# Reading a nanobody interface on phosphoribosyl-AMP cyclohydrolase, one edit at a time

The target is phosphoribosyl-AMP cyclohydrolase from Streptococcus sanguinis, an enzyme of histidine biosynthesis. The sequence used here may be only one domain of it.

Target sequence: MTEVKLDFQKQGGLIPAIILDHTSKEVLMLAYLNEEAYQLTRTSGQMWYWSRSRQELWHKGATSGHYQTVKKITADCDLDTLLIEVDQLGAACHTGAKSCFFHPIWDEKDGKTD

The binder is a nanobody, a single antibody domain that usually reaches its target through three loops, CDR1, CDR2 and CDR3.

Starting nanobody sequence: QVQLVESGGGLVQAGGSLRLSCAASGYTPGILSMGWFRQAPGKEREGVAAMKFLDGSTLYADSVKGRFTISRDKGKNTVYLQMDSLKPEDTATYYCAAKVVTGRGRKEDHWGQGTQVTVSS

Computed backbone of the complex, before any changes:
């Protein structure tokens, strides 16, 4: 695999990542990596993030045990967004939910009959 | 917490060789680099060799260039120091060191207990 040059500069040293469960393909969360978090993710095989609110690196699961083992990393067309598939141990969301995307707003099927 | 255990020290004649190893255990996903320092009695501790885990790049003290080689087992947290053409001035306690990022982003330096290398003339 050829090493691609990710565009961290576009967002001030950060790149967003969409995190999917590798098996179910469920979208689990969106979070940000700086270059160091990306490097640690690549070398450890586990997800590291940059917390914008705390201005620090964090190793997902270091406190909760809910580690994310990296299975696949794909960059988007202009190399400024990552799609990352993981094996998620436990809950991805700090609320205890498997996915952070659990507040329904609208679903087109609500108006359908079978 | 990272724990570092050195091995491979000993007594060797000038011109000889030794290979030191350092195994890291415990919290290893945050290791950024590992390397070797040495300290002879009555002297300041000095850097000998270091390796960054991301790209494998190395740094050597001028006094050991061409004689010492740092290497790493791929996918393992064990580094080696191959010491060739040893001189009496290489006699020291050799310490393994690691730079580590904790799970909450704090950068720390960790040290082994040290292993003695003695080079007889």
């Amino acid at each position: 695999m050829t090493e691609v040059k990710l565009d961290f500069q576009k967002q001030g040293g950060l790149i967003p990542a969409i995190i999917l469960d590798h098996t179910s393909k469920e979208v689990l969360m969106l979070a940000y990596l700086n270059e160091e978090a990306y490097q640690l993710t690549r070398t450890s095989g586990q997800m590291w993030y940059w917390s914008r609110s705390r201005q620090e690196l964090w190793h997902k699961g270091a406190t909760s045990g809910h580690y994310q083992t990296v299975k696949k990393i794909t960059a988007d067309c202009d190399l400024d967004t990552l799609l990352i598939e993981v094996d998620q141990l436990g809950a991805a969301c700090h609320t205890g939910a498997k996915s952070c995307f659990f507040h329904p707003i609208w679903d087109e099927k609500d108006g359908k009959t079978d | 917490q990272v724990q570092l255990v050195e091995s491979g020290g000993g007594l060797v004649q000038a011109g000889g060789s030794l290979r030191l190893s350092c195994a890291a255990s415990g919290y290893t996903p945050g290791i950024l680099s590992m390397g070797w320092f040495r300290q002879a009695p009555g002297k300041e501790r000095e850097g000998v060799a270091a390796m960054k885990f991301l790209d494998g790049s190395t740094l050597y003290a001028d006094s050991v260039k061409g004689r010492f080689t740092i290497s790493r087992d791929k996918g393992k947290n064990t580094v080696y120091l191959q010491m060739d053409s040893l001189k009496p001035e290489d006699t020291a306690t050799y310490y393994c060191a690691a730079k580590v990022v904790t799970g909450r982003g704090r950068k720390e330096d960790h040290w082994g207990q040290g292993t003695q290398v003695t080079v007889s003339s």

Residues are numbered sequentially along each chain as shown. The site on the target combines a helical stretch (E36, Y38, Q39, L40, R42, T43, S44), strand residues (W48, E56, L57, W58, H59) and loop residues (E3, Q46, A62, T63). It therefore offers greasy surface, polar groups and acidic charge close together.

Every structure here, and every rise, fall or standstill in affinity, is a computational estimate and not a measurement. Each round edits the parent, meaning the best design so far.

## Round 1: G103L

Q: The parent is the starting nanobody, whose placement on the target is too uncertain to assign contacts. In CDR3, G103 becomes leucine, so a residue with no side chain gains a bulky greasy one. What happens?

A: Predicted affinity falls, and the parent stays as it is. The variant's placement is just as uncertain, so no contacts explain the result. One possibility is that the loop has little room for bulk here.

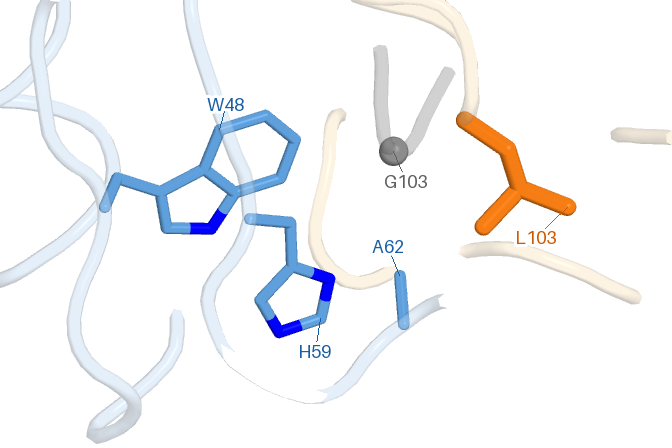
Close-up of G103L, with the old residue in gray, the new leucine in orange and target residues W48, H59 and A62 in blue. Here and below, any dashes link polar atoms that lie close in one sampled model; a bond that most other predictions lack is treated as absent in the text.

## Round 2: G103Y

Q: The same glycine in the same parent now becomes tyrosine, which is large and aromatic but also carries a polar hydroxyl. Its contacts are still unknown. Does this kind of bulk fare differently?

A: Again there is a fall in predicted affinity, and the edit is not kept. The model still gives no reliable placement. Two large side chains have now done worse than glycine, which fits the idea that size is the difficulty.

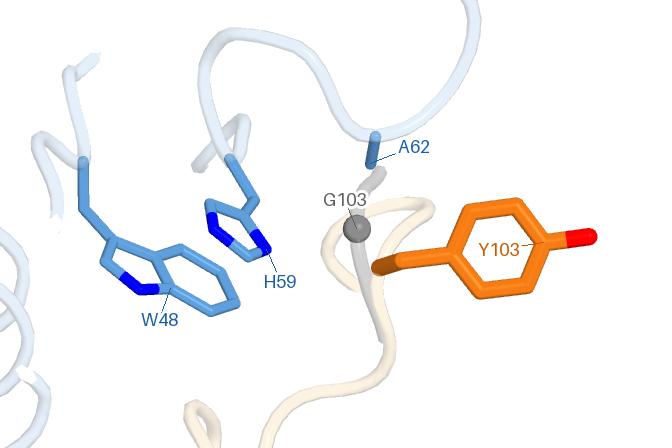
Close-up of G103Y near target residues W48, H59 and A62.

## Round 3: L32F

Q: The next edit moves to CDR1, where L32 becomes phenylalanine. One greasy side chain replaces another, this time with an aromatic ring. What L32 touches in this parent cannot be said with confidence. Does the ring matter?

A: Predicted affinity holds steady, so the parent is unchanged. The contacts remain unresolved and offer no explanation. The two residues are similar in character, which may be why little changes.

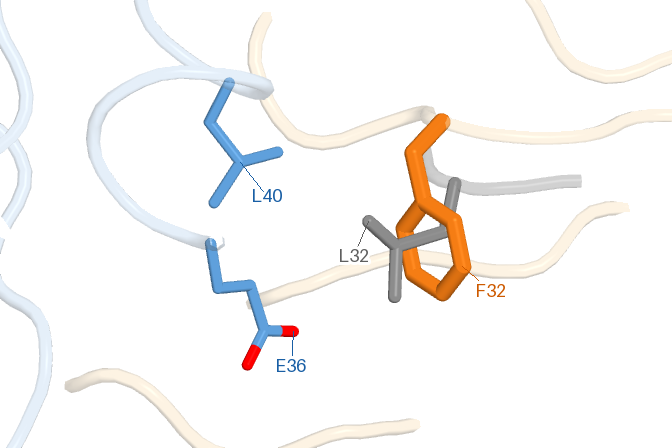
Close-up of L32F near target residues E36 and L40.

## Round 4: F53K/R104H

Q: Two edits arrive together, still on the starting nanobody. F53 in CDR2 becomes lysine, and R104 in CDR3 becomes histidine. Neither old residue has a dependable contact. What does the pair do?

A: Predicted affinity rises, and both edits carry forward into a new parent. The model now places H104 in a hydrogen bond with the target's T63, while K53 only grazes T43. Exchanging an exposed greasy ring for a charged, water-friendly side chain may help, but the edits were made together and the credit cannot be divided.

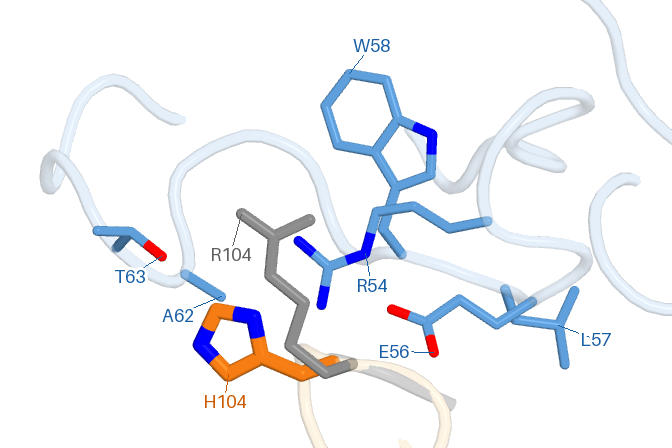
Close-up of R104H near target residues R54, E56, L57, W58, A62 and T63.

## Round 5: L32K

Q: With F53K/R104H in place, L32 can be seen resting against the target's L40. The edit turns it into lysine, trading a greasy side chain for a long, positively charged one. Is that a good exchange?

A: This time predicted affinity goes up, and L32K joins the parent. K32 still lies against L40, and it also reaches E36, where it forms a salt bridge. The likely reason is charge: a positive side chain suits an acidic neighbor in a way leucine cannot.

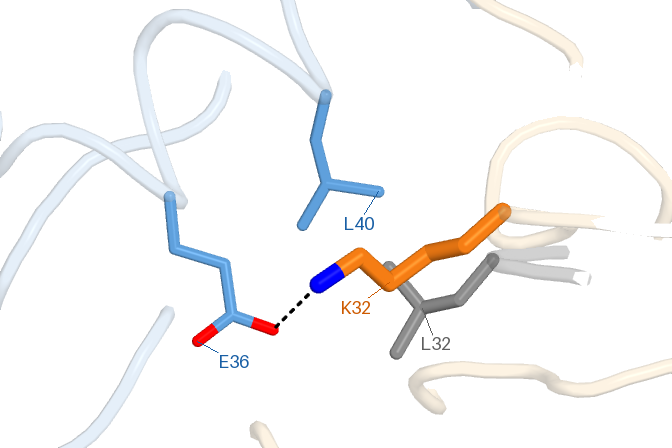
Close-up of L32K near target residues E36 and L40.

## Round 6: L54F

Q: In the current parent, L54 of CDR2 packs against the target's Q39 and T43. It becomes phenylalanine, which is larger, flat and aromatic. How does the design respond?

A: Predicted affinity rises sharply, and L54F is carried forward. F54 keeps Q39 and T43 and adds R42, although K32 no longer packs against L40. The broader ring probably covers more of this helical surface than leucine did.

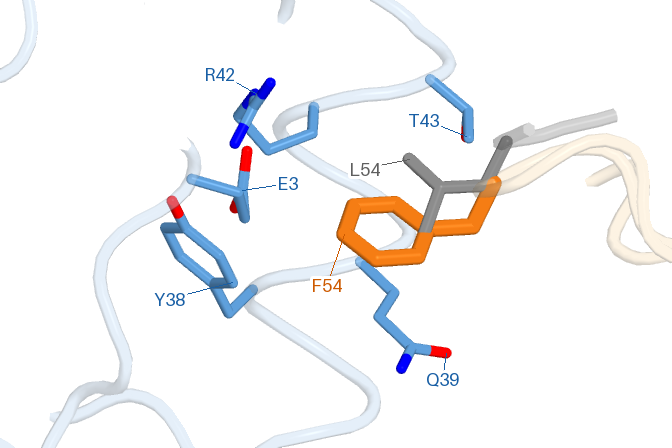
Close-up of L54F near target residues E3, Y38, Q39, R42 and T43.

## Round 7: F54I/G103S

Q: The parent now holds F53K, R104H, L32K and L54F. Two edits are made to it: F54, which packs on Q39, R42 and T43, becomes isoleucine, and G103, whose backbone hydrogen-bonds with the backbone of the target's H59, becomes serine. What follows?

A: There is a steep drop in predicted affinity, and the parent stands. I54 loses R42, while S103 keeps the backbone bond to H59. Elsewhere, V101 no longer packs on L57, and H104 swaps its bond to T63 for one to E56. The smaller, non-aromatic side chain at 54 may contribute, but the two edits are not separated.

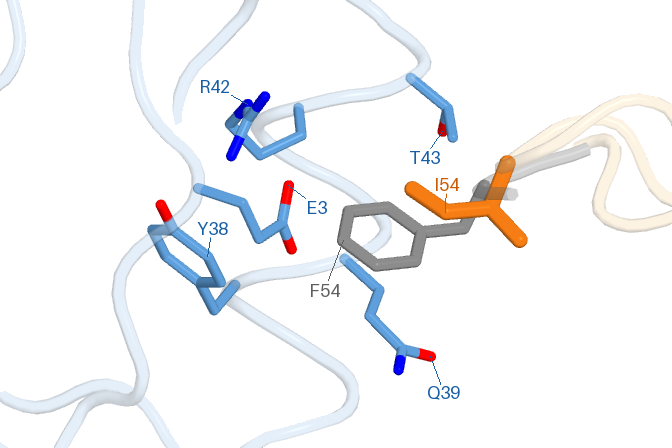
Close-up of F54I near target residues E3, Y38, Q39, R42 and T43.

## Round 8: F54H/G103L

Q: The same two positions change again in the same parent. F54 becomes histidine, a ring with polar character, and G103 becomes leucine. At stake are the packing on Q39, R42 and T43 and the backbone bond with H59. Can the interface absorb both?

A: Predicted affinity falls a long way, and neither edit is kept. No trustworthy contact remains at either position. A more polar ring at 54 and added bulk at 103 could both be to blame, and this round cannot say how much each matters.

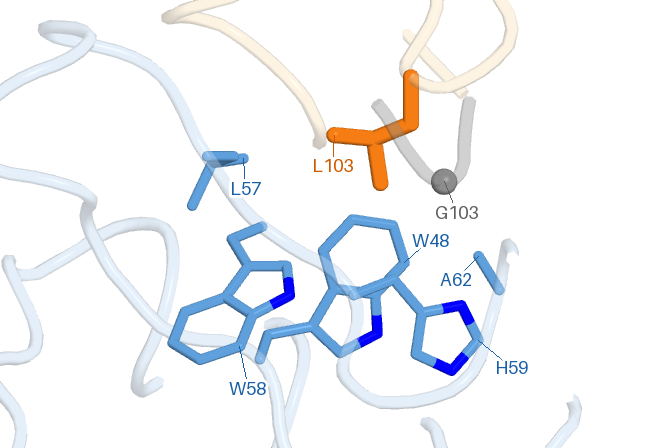
Close-up of G103L near target residues W48, L57, W58, H59 and A62.

## Round 9: V101N

Q: V101 of CDR3 packs against the target's L40, W48 and L57. It becomes asparagine, similar in size but polar. Could a new polar contact make up for the change in character?

A: It does not, as predicted affinity drops heavily and the parent is retained. N101 gains a hydrogen bond to E36 and still packs on L40 and W48, but it loses L57, and H104 loses its bond to T63. The likely cause is that a polar side chain sits poorly among greasy neighbors.

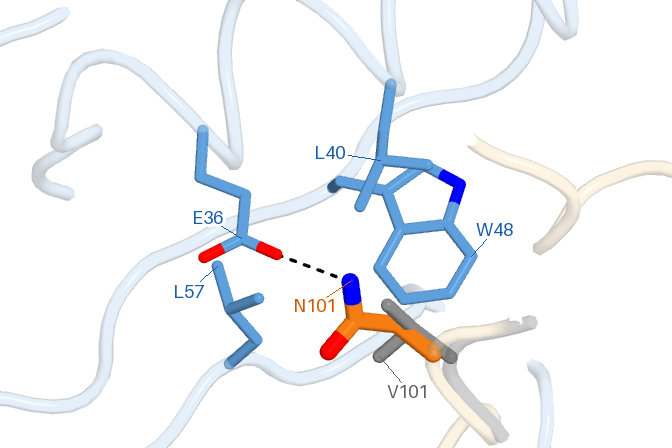
Close-up of V101N near target residues E36, L40, W48 and L57.

## Round 10: G105L

Q: G105, also in CDR3, hydrogen-bonds backbone to backbone with the target's L57. It becomes leucine, which leaves the backbone groups in place but adds a sizable side chain. Does the bond survive?

A: The model no longer supports that bond, and predicted affinity plunges. The parent is unchanged. Bulk at this position probably prevents the loop from settling where glycine allowed it to.

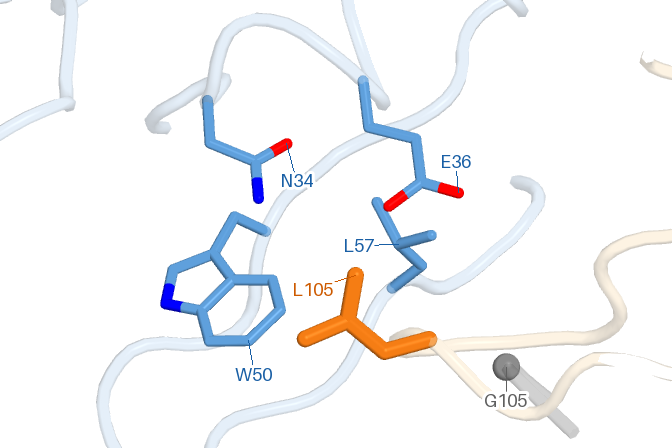
Close-up of G105L, with the variant laid onto the earlier design's pose, near target residues N34, E36, W50 and L57.

## Round 11: T102L/G103Y

Q: Two neighbors in CDR3 change together. T102, which makes only slight contact with the target's W48, becomes leucine. G103, with its backbone bond to H59, becomes tyrosine. What is the net effect?

A: Predicted affinity declines, though less severely than in the previous round, and the parent remains. L102 touches W48 as lightly as before. Y103 keeps the bond to H59 and adds packing on A62, and F54 gains Y38, but H104 loses T63. Bulk at 103 may disturb its neighbor at 104, though the pair was not tested apart in this parent.

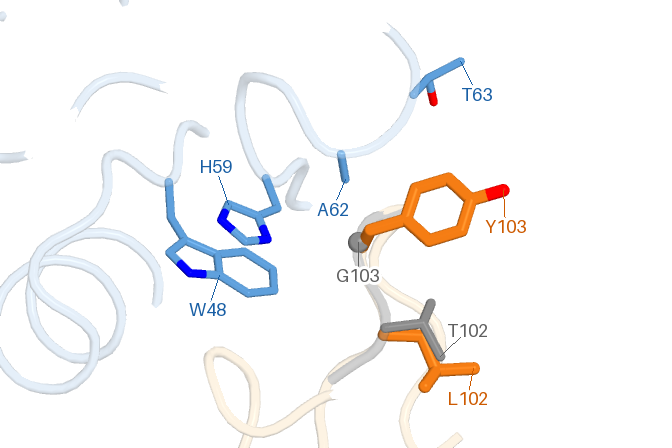
Close-up of G103Y/T102L near target residues W48, H59, A62 and T63.

## Round 12: P29S/V101E

Q: P29 in CDR1 packs on the target's H59, and V101 packs on L40, W48 and L57. They become serine and glutamate, so both positions turn polar and one gains a negative charge. How does the parent take it?

A: Badly: predicted affinity falls by a large margin, and both edits are dropped. Neither new residue has a reliable contact. A charged side chain is a poor match for the greasy surroundings of position 101, but how much P29S adds is unknown.

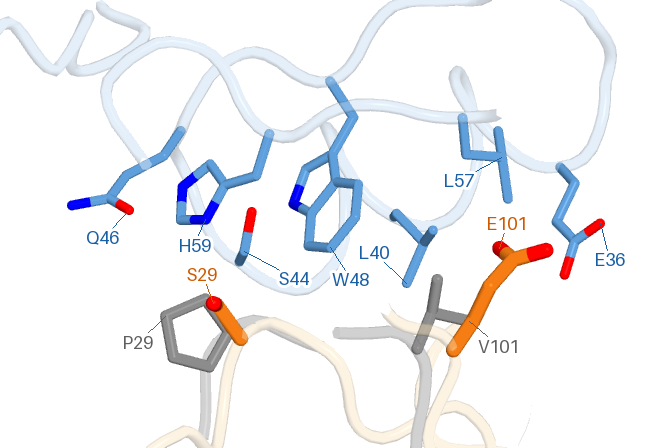
Close-up of V101E/P29S, with the variant laid onto the earlier design's pose, near target residues E36, L40, S44, Q46, W48, L57 and H59.

## Round 13: H104R

Q: H104 hydrogen-bonds to the target's T63. The edit returns it to arginine, the residue the starting nanobody had, while the rest of the parent stays. Is histidine needed here?

A: Apparently not, since predicted affinity is essentially unchanged. The parent keeps its histidine. R104 gives up the bond to T63 and only brushes E56 and L57. Arginine's positive charge near the acidic E56 may offset the loss.

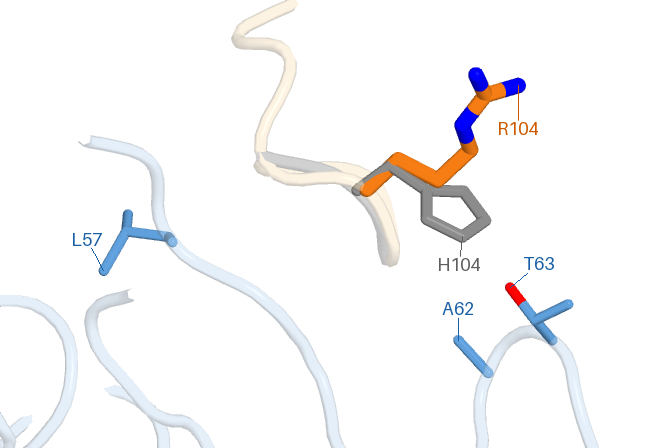
Close-up of H104R near target residues L57, A62 and T63.

## Round 14: Y27H/F54Q

Q: Y27 in CDR1 packs on the target's W48 and H59 and hydrogen-bonds to H59. F54 packs on Q39, R42 and T43. They become histidine and glutamine. Can polar groups take over?

A: Predicted affinity sinks far below the parent's, and the parent is kept. H27 holds no lasting contact with the target. Q54 bonds to Q39 and packs on Q39 and T43, but loses R42. Both edits give up a large aromatic surface, a plausible shared cause that this round cannot divide.

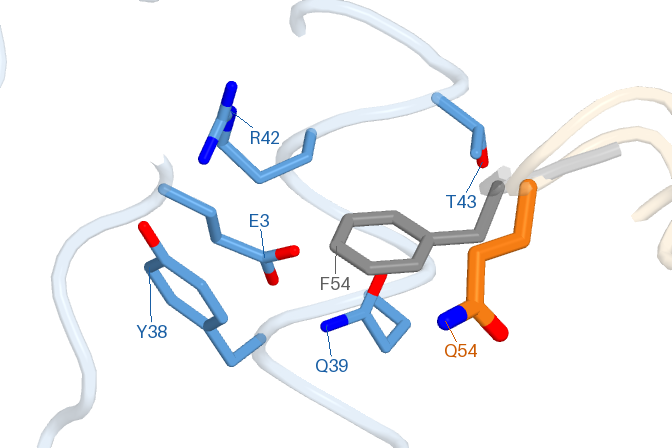
Close-up of F54Q near target residues E3, Y38, Q39, R42 and T43.

## Round 15: G30V

Q: G30 of CDR1 sits at the edge of the contact, only lightly meeting the target's L40 and W48. It becomes valine, which could add greasy surface beside greasy neighbors. Does it?

A: Predicted affinity collapses, and the edit is not carried forward. Valine has no dependable contact in the model. The branched side chain may simply be too bulky for this part of the loop.

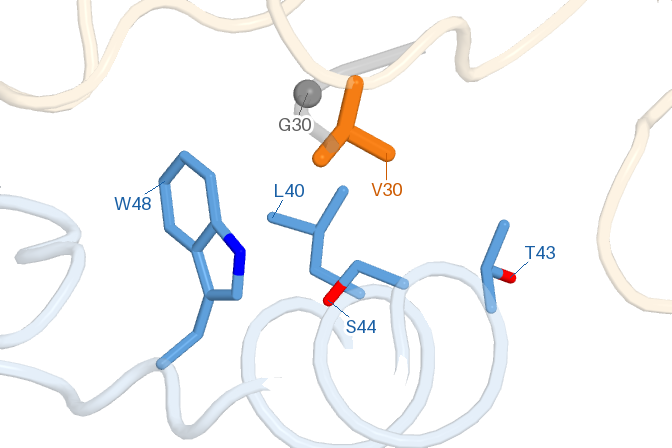
Close-up of G30V near target residues L40, T43, S44 and W48.

## Round 16: F54M

Q: F54 changes alone this time, to methionine, which is long, greasy and flexible but not aromatic. The contacts at stake are Q39, R42 and T43. Will methionine serve as well?

A: Predicted affinity is lower, and phenylalanine stays in the parent. M54 packs on the same three residues, so the contact pattern does not explain the loss. The missing aromatic ring is a reasonable guess.

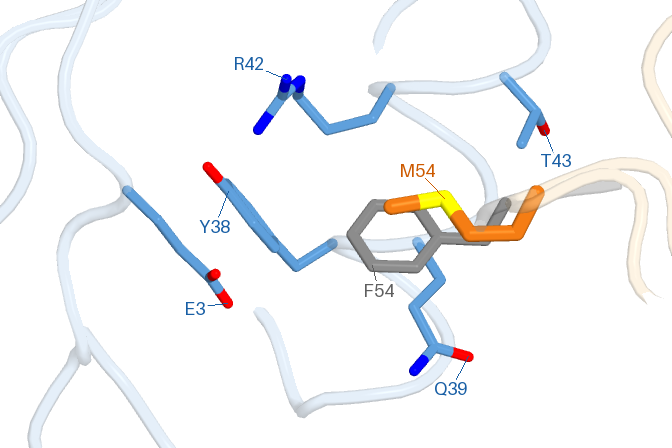
Close-up of F54M near target residues E3, Y38, Q39, R42 and T43.

## Round 17: Y27H

Q: Y27 also changes alone, to histidine, with F54 left intact. Tyrosine's packing on W48 and H59 and its hydrogen bond to H59 are at stake. How much does this one residue matter?

A: Enough that predicted affinity falls, and the parent stands. H27 again finds no stable partner on the target. Histidine's smaller, more polar ring probably cannot replace tyrosine's broad surface.

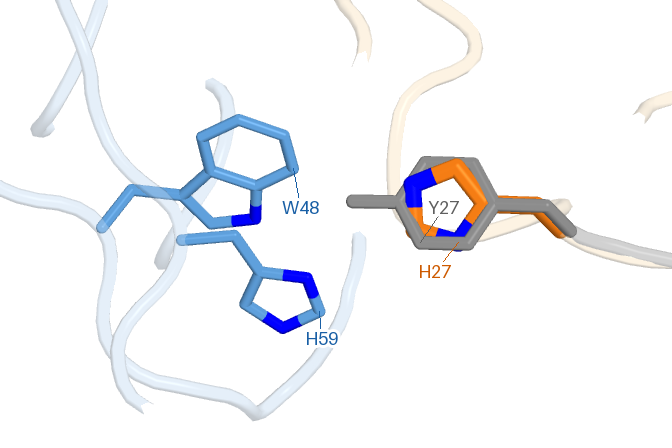
Close-up of Y27H near target residues W48 and H59.

## The best design

The best design is the parent left standing after the last round, the starting nanobody with L32K/F53K/L54F/R104H. Its predicted affinity is far above the start's, and its modelled interface carries moderate confidence.

Final nanobody sequence: QVQLVESGGGLVQAGGSLRLSCAASGYTPGIKSMGWFRQAPGKEREGVAAMKKFDGSTLYADSVKGRFTISRDKGKNTVYLQMDSLKPEDTATYYCAAKVVTGHGRKEDHWGQGTQVTVSS

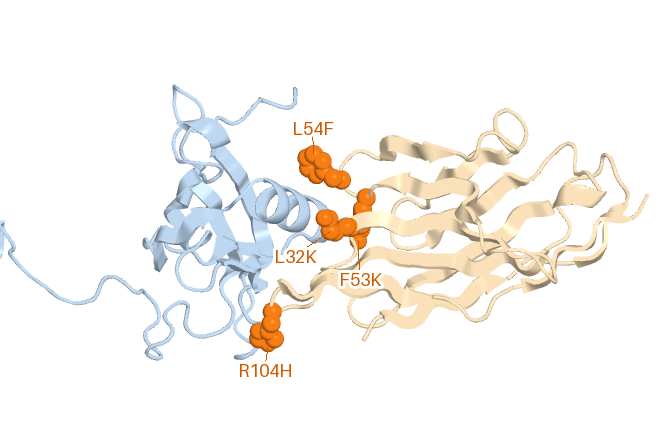
The whole final complex, with the target in pale blue, the binder in pale orange and the side chains that differ from the start shown as orange spheres.

## What this target wants from a binder

The predictions favor a large, greasy aromatic residue at binder position 54, against the target's Q39, R42 and T43. Phenylalanine outdoes leucine and methionine in single edits. Isoleucine, histidine and glutamine also do worse, but each came with a second edit.

Position 27 favors tyrosine, which packs on W48 and H59 and bonds to H59; histidine alone lowers the prediction. Position 101 favors a greasy residue such as valine among L40, W48 and L57. Asparagine alone is costly there even with a new hydrogen bond, and glutamate fails alongside P29S. P29 packs on H59, but its own importance remains unisolated.

The acidic E36 favors positive charge. K32 improves on leucine by forming a salt bridge with it, and K107, never edited, is modelled doing the same.

Small residues matter too. The backbones of G103 and G105 bond with those of H59 and L57. Leucine at 105 and valine at 30 are each strongly unfavorable alone. At 103, leucine and tyrosine lower the prediction alone in the starting nanobody, while later changes there, serine included, came with other edits.

Position 104 is more forgiving, with histidine and arginine predicted to be about equal in the later parent. The benefit of K53 is uncertain because it arrived together with H104.

The predictions therefore favor keeping the aromatic, greasy and positive contacts in place, leaving the loop glycines small, and being wary of polar replacements in greasy surroundings, even when they gain a hydrogen bond.